Mutations in a minibinder against UPF0102 protein A2W24_02590

The target is UPF0102 protein A2W24_02590, from the Patescibacteria group: MKQFNRQTGKKAEALAVAVLREKGYKILEQNWGNKFGEIDIIAQDGKTLVFVEVKAKTGTNLGTPEEMVGQGKLGKVQQMAMRYLEGKDVPCRIDVVAVVLEASGELERLTHYENVY

The starting binder has 92 residues: QPHLFLAERIARRALREGRVRLRPGEEVTFTARDAASGETFTVTLRRLEDAYFPSPDTASFLLIVSDADGRRPLTSVLFRASKSGPIAIPLQ

This is the structural model for those sequences.
């Protein structure tokens, strides 16, 4: 159970990185954080610093995009983003990449939601 | 978050109404109107090179939905579809 969830998360993150790179983002960090939290991906979109939360599901039951973008987790991502910034005033945003995998582990679809917090 | 469903719904409807064929690396850009809101969106559909996500029967497509003048991206959808059939986004 835990091993399958970790594999799903790693696959989803790799897919998210691939899509961000295809869209011209530069990947700066993956799994950045400390004992209080973690940001899945930190990327650069032109002049804007982008903090990305990756959400993944496997199986036949699909949540709505709203269900995959949880408010509580985004608040934690914001707190970790502030730590990464160390008080610098640079353009930034928080994005979500929602990944749906088939039971086989293959990509069914991936949705990138920009500026969600 | 009103953008989460709107852009995807617009893109899915536009693709269903048009017959689009893309070779790897090709893209098409068009406008689409959401009947419910009356808003117009710019939509780019790109077929990724097959090497990104290799499959014998499917290809990967990146759909980018932006505001009417293409300046503000709202959402992007990566999905798989048949290499030879109509391009369709899987339902939620």
């Amino acid at each position: 159970m835990k091993q399958f969830n970790r594999q799903t998360g790693k696959k989803a993150e790799a897919l998210a990185v691939a899509v961000l790179r295809e869209k011209g983002y530069k990947i700066l960090e993956q799994n950045w954080g400390n004992k209080f939290g973690e940001i899945d991906i930190i990327a650069q979109d032109g002049k804007t610093l982008v903090f990305v939360e990756v959400k993944a599901k496997t199986g036949t039951n699909l949540g709505t995009p709203e269900e995959m973008v949880g408010q509580g987790k985004l608040g934690k991502v914001q707190q970790m983003a502030m730590r990464y910034l160390e008080g610098k005033d640079v353009p930034c945003r928080i994005d979500v990449v929602a990944v749906v995998l088939e039971a086989s582990g293959e990509l069914e679809r991936l949705t990138h939601y920009e500026n969600v917090y | 978050q009103p953008h989460l469903f709107l852009a995807e719904r617009i893109a899915r409807r536009a693709l269903r109404e048009g017959r689009v064929r893309l070779r790897p690396g090709e893209e098409v850009t068009f406008t689409a109107r959401d009947a419910a809101s009356g808003e117009t969106f710019t939509v780019t559909l790109r077929r990724l090179e097959d090497a990104y996500f290799p499959s014998p029967d499917t290809a990967s497509f990146l759909l980018i939905v932006s505001d009417a003048d293409g300046r503000r991206p709202l959402t992007s959808v990566l999905f798989r579809a048949s290499k030879s059939g109509p391009i369709a986004i899987p339902l939620q």

The site on the target combines a helix, bearing Leu15, Ala18, Val19, Glu22 and Lys23, with loop residue Leu107 and a strand running from Glu108 to Glu114. The binder's fourth strand pairs with that strand through backbone hydrogen bonds. Every structure and outcome here is computed, and none is measured. Each variant carries one mutation and is compared with the reference, the best design so far.

What does P73S do to a binder loop whose proline only grazes the target's Glu114? The variant is superior by the score and becomes the reference. Ser73 hydrogen-bonds to Glu114, and binder Val77 now rests against target Thr111. Serine probably helps by offering the carboxylate a donor, which proline lacks.

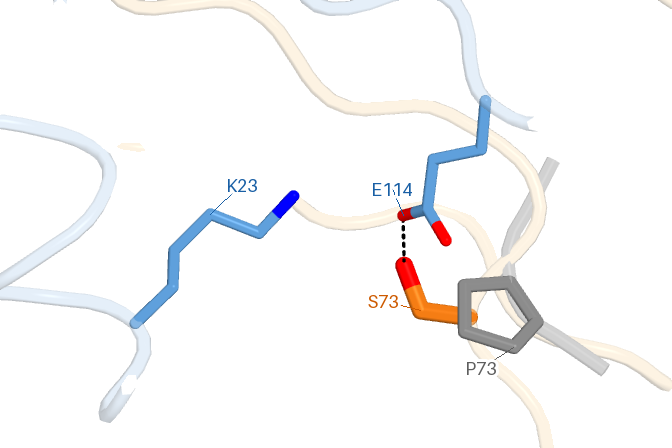
P73S near target Lys23 and Glu114, with the old side chain gray, the new one orange and target residues blue. Dashes in these pictures mark polar contacts in a single prediction; the description keeps to bonds found in a majority of the models.

Binder Asp50, in a loop, has no lasting contact with the target, so what follows from D50R? Binding is predicted to be far weaker. The model cannot place this binder reliably, so no contacts explain the loss, though the charge reversal may disturb the loop.

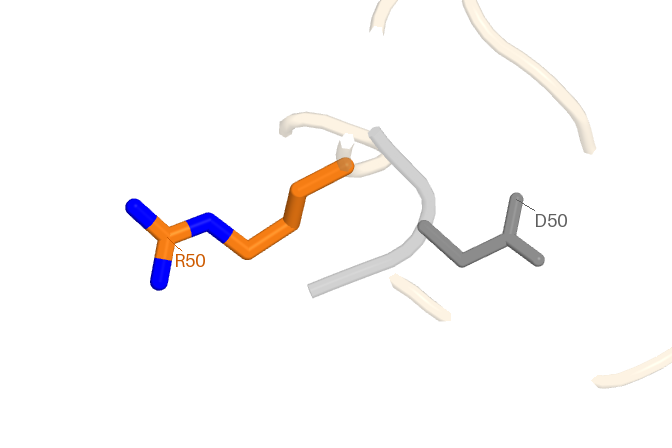
D50R, overlaid on the reference pose.

Arg46, on the binder's second strand, forms a salt bridge with target Glu22 and hydrogen-bonds to its backbone. How does R46K compare? It is about level by the score, and arginine stays. Lysine lies against Glu22 and keeps the salt bridge, while the hydrogen bond goes, as does binder Val77's contact with target Thr111. The charge seems to be what matters.

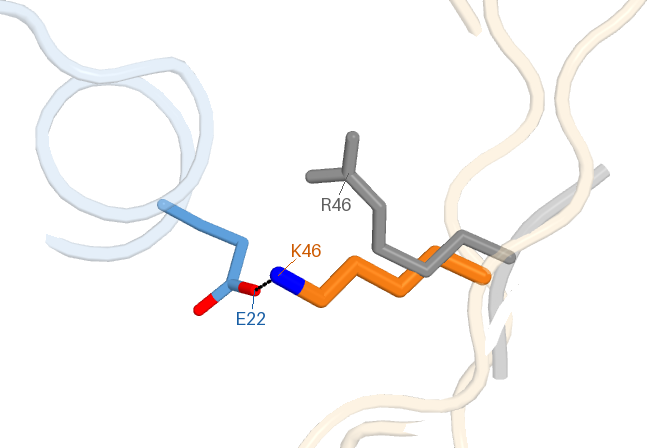
R46K beside target Glu22.

And if R46Y replaces that same partner of Glu22 with an aromatic ring? This variant is less likely to bind, by the model, and its placement is uncertain. Since lysine serves and neutral tyrosine does not, the position probably needs a positive charge.

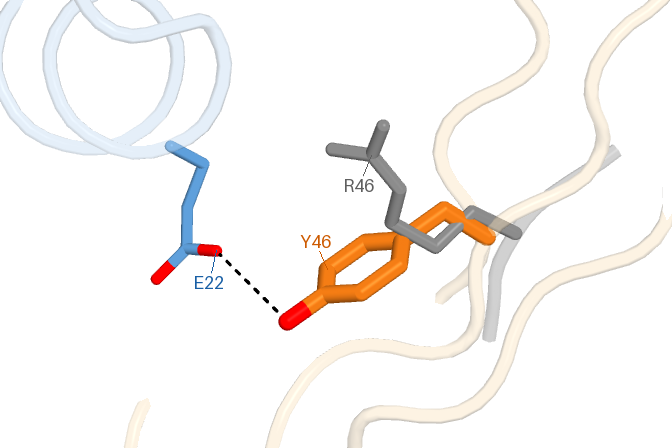
R46Y beside target Glu22.

Glu8, on the binder's first helix, makes a salt bridge with target Arg109. What comes of E8H? The result is inferior by the score. His8 finds no steady partner, although binder Arg80 gains a salt bridge to target Glu106 and a hydrogen bond to the backbone of Leu107, and binder Arg12 is no longer near the like-charged Arg109. These changes apparently cannot repay the lost ion pair.

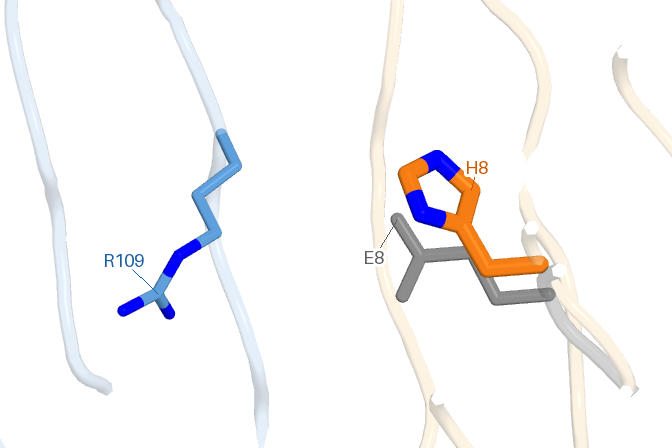
E8H with target Arg109.

Does R72Q matter, in a binder loop where the arginine has no stable hold on the target? Predicted binding is essentially unchanged, and the reference stands. Glutamine finds no partner either, which suggests that this charge contributes little.

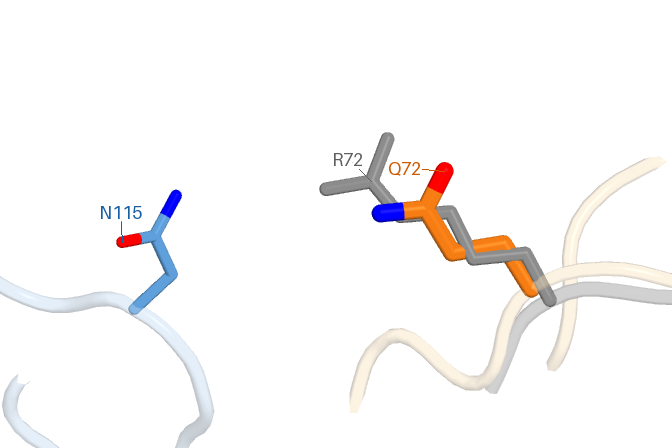
R72Q near target Asn115.

Binder loop residue Tyr52 hydrogen-bonds to target Glu22 in the starting design but has no steady contact in the reference. What does Y52M bring? The variant is predicted to bind more tightly and is carried forward. Met52 nestles against Ala18 and Glu22 on the target helix, although binder Gln1 loses touch with target Tyr113, and binder Leu78 with target Val19. A flexible, nonpolar chain plausibly fits this surface better than a rigid ring.

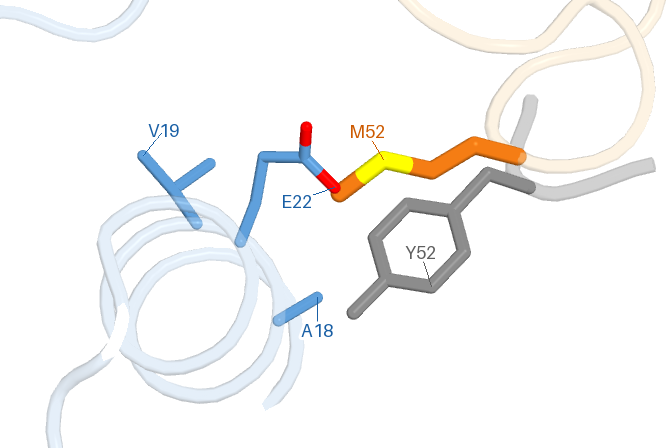
Y52M with target Ala18, Val19 and Glu22.

Ser76, on the binder's fourth strand, hydrogen-bonds to target Lys23 and pairs backbone to backbone with His112. How does S76H fare? By the model, it is far less likely to bind. No dependable pose emerges, perhaps because the ring is too large for the space where the target's helix and strand meet.

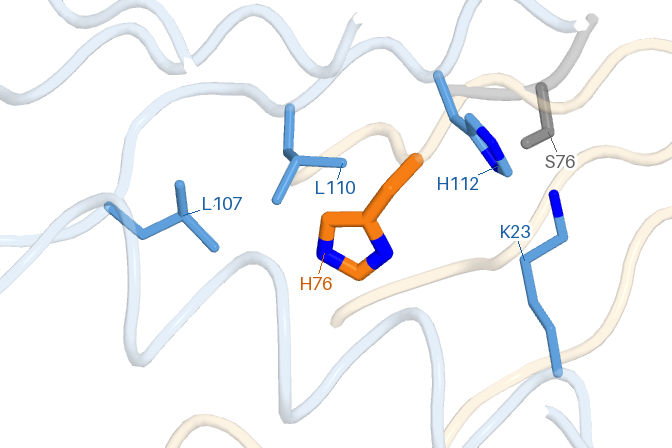
S76H overlaid on the reference pose, with target Lys23, Leu107, Leu110 and His112.

Further along that binder strand, Leu78 leans on target Leu107 and shares a backbone hydrogen bond with Leu110. What happens with L78W? It is far inferior by the score. Yet tryptophan keeps both contacts and reaches target Val19, while binder Arg80 gains a salt bridge with target Glu102. The contacts do not explain the drop; strain from the bulky ring is one possibility.

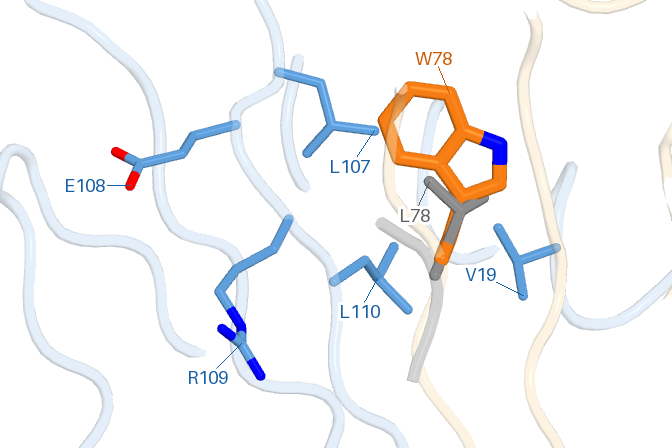
L78W among target Val19, Leu107 and Leu110.

What about L48W, in a binder loop where leucine lies against target Glu22? The model expects weaker binding. Trp48 touches target Ala18 and Val19 instead, and binder Leu78 regains Val19, but binder Leu62 comes away from target Lys23. The larger side chain may unsettle the fit along the helix.

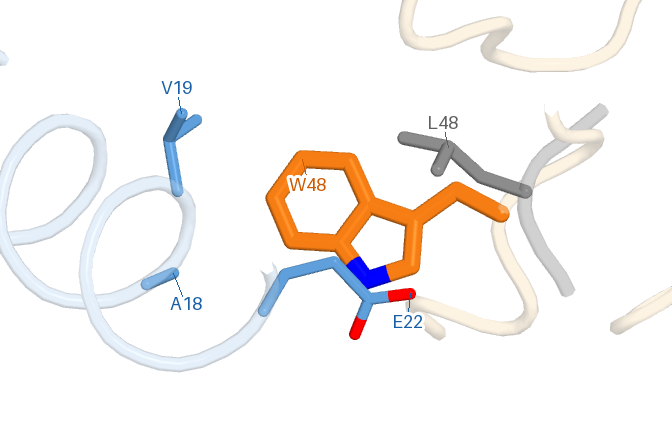
L48W with target Ala18, Val19 and Glu22.

Return to binder Glu8 and its salt bridge with target Arg109: what does E8R do? This variant is predicted to bind far more weakly, and it has no trustworthy pose. Histidine removes the attraction, whereas arginine presumably adds repulsion where binder Arg12 already sits near Arg109, which would account for the larger loss.

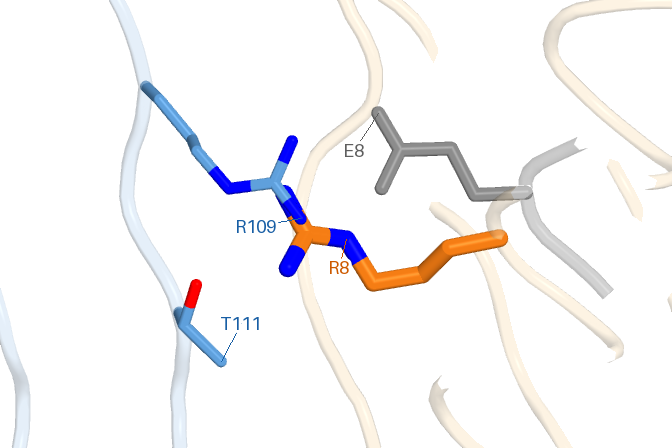
E8R overlaid on the reference pose, with target Arg109 and Thr111.

How does the binder respond to L78D, which swaps the leucine touching target Leu107 and paired with Leu110 for a small acid? It becomes much less likely to bind, by the model, which cannot settle on a placement. Burying a charge among nonpolar residues is probably costly. Taken with tryptophan, this suggests a need for a medium-sized hydrophobic residue.

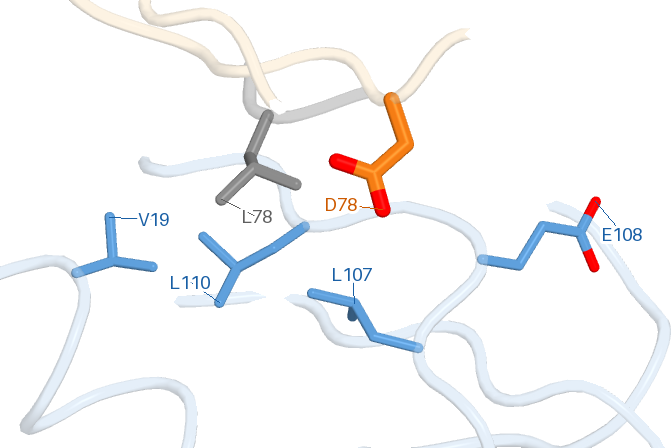
L78D overlaid on the reference pose, with target Val19, Leu107 and Leu110.

Leu74, on the binder's fourth strand, just brushes target Glu114. Where does L74K land? It roughly ties by the score and is not kept. The pose shifts, with Lys74 lying against Glu114 and pairing with its backbone, and binder Phe5 meeting target Glu66, Val69 and Tyr113. Meanwhile, target Glu22 loses its salt bridge with binder Arg46 and its packing with Leu48, and binder Met52 leaves target Ala18. Gains and losses appear to cancel.

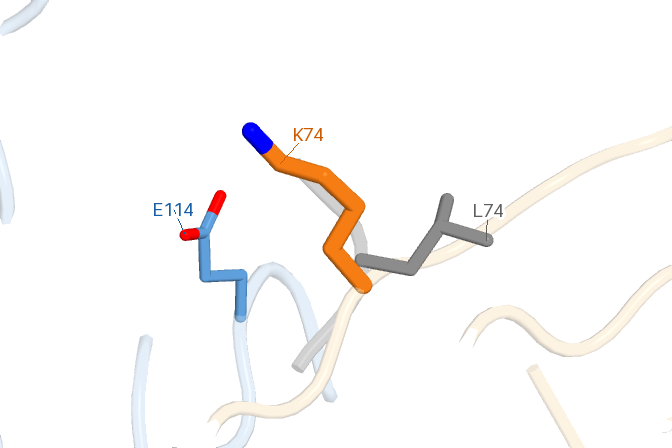
L74K beside target Glu114.

What if S76A removes just the hydroxyl from the binder serine that bonds to target Lys23 and His112? Predicted binding is far weaker. Ala76 makes neither hydrogen bond and only skims target Val19 and Leu110, and binder Leu62 loses its contact with Lys23. With histidine also disfavored, the position seems to require both small size and a hydroxyl.

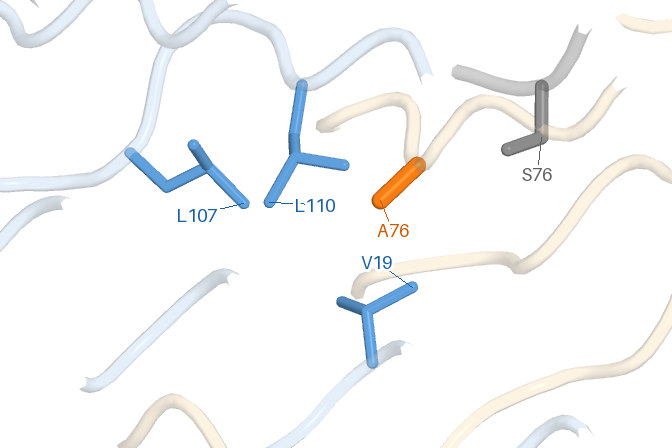
S76A with target Val19, Leu107 and Leu110, the reference binder overlaid on the new pose.

Binder Ser73 hydrogen-bonds to target Glu114. What is the effect of S73Y, which carries the hydroxyl out on a ring? By the score, the variant is far inferior. Tyr73 has no steady contact, although binder Leu74 now packs and pairs with Glu114, and binder Leu78 reaches target Val19. As the comparison with proline also suggests, a short donor probably suits this spot.

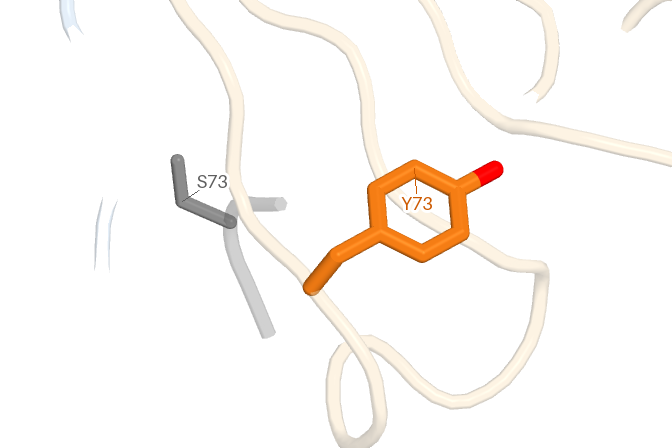
S73Y, with the reference binder overlaid on the new pose.

Phe5, on the binder's first helix, makes only glancing contact with target Arg109 in the reference. Does F5Q change anything? The variant is about as likely to bind, by the model, and phenylalanine stays. Gln5 has no regular partner, so this position seems to bear little load.

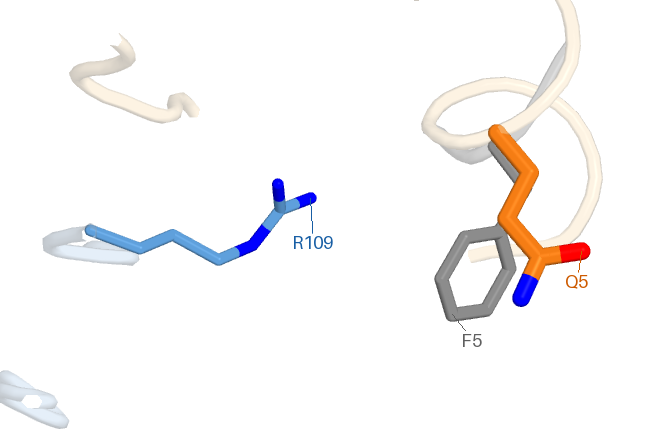
F5Q near target Arg109.

Thr75, on the binder's fourth strand, hydrogen-bonds to the backbone of target His112. What does T75N yield? It is predicted to bind more tightly and becomes the reference. Asn75 bonds to the backbone of target Glu114 instead and lies against Tyr113. Its amide reaches farther than threonine's hydroxyl, which may suit this stretch of strand.

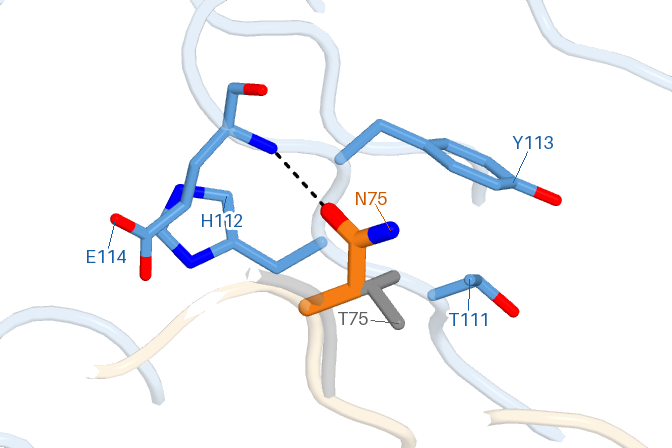
T75N with target Thr111, His112, Tyr113 and Glu114.

What of P54R, at a binder loop proline with no persistent target contact? It is inferior by the score and is set aside. Arg54 has no steady partner either, so contacts offer no explanation. Proline may help shape the loop that presents binder Met52 and Phe53.

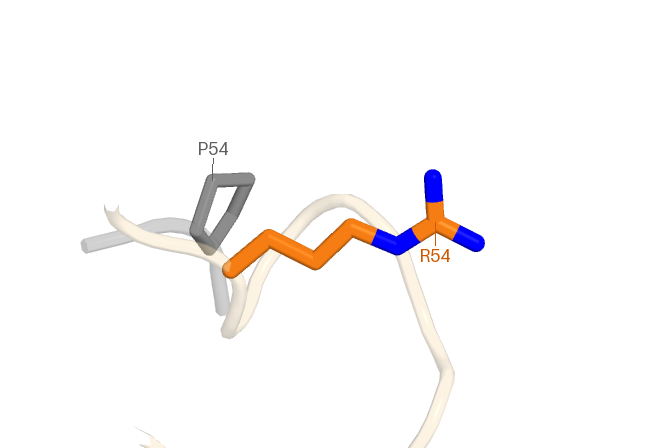
P54R in close-up.

The best design overall carries P73S, Y52M and T75N, and is far superior to the start by the score, with a confidently predicted interface: QPHLFLAERIARRALREGRVRLRPGEEVTFTARDAASGETFTVTLRRLEDAMFPSPDTASFLLIVSDADGRRSLNSVLFRASKSGPIAIPLQ

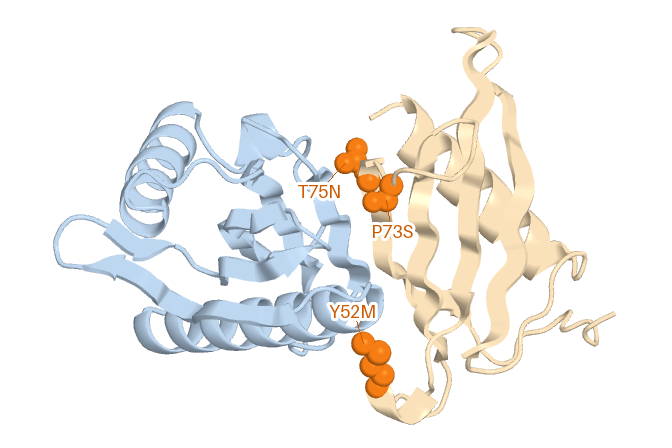
The final complex, with the target pale blue, the binder pale orange and the side chains from P73S, Y52M and T75N as orange spheres.

What, then, does this target want from a binder? Along its strand, the predictions favor backbone pairing with Leu110 and His112, supplied by binder Leu78, a medium hydrophobic residue against target Leu107, and binder Ser76, whose small side chain reaches target Lys23. They also favor compact polar residues, Ser73 and Asn75, hydrogen-bonding to target Glu114. Over the target helix, they favor nonpolar packing from binder Leu48, Met52, Phe53 and Leu62. Complementary charges complete the interface: an acid at binder position 8 for target Arg109, and arginine or lysine at 46 for target Glu22.

The predictions disfavor large rings at binder positions 48, 73, 76 and 78, an acid at 78, a positive charge at 8 and loss of the hydroxyl at 76. They also disfavor arginine in place of binder Asp50 or Pro54, even though neither steadily touches the target.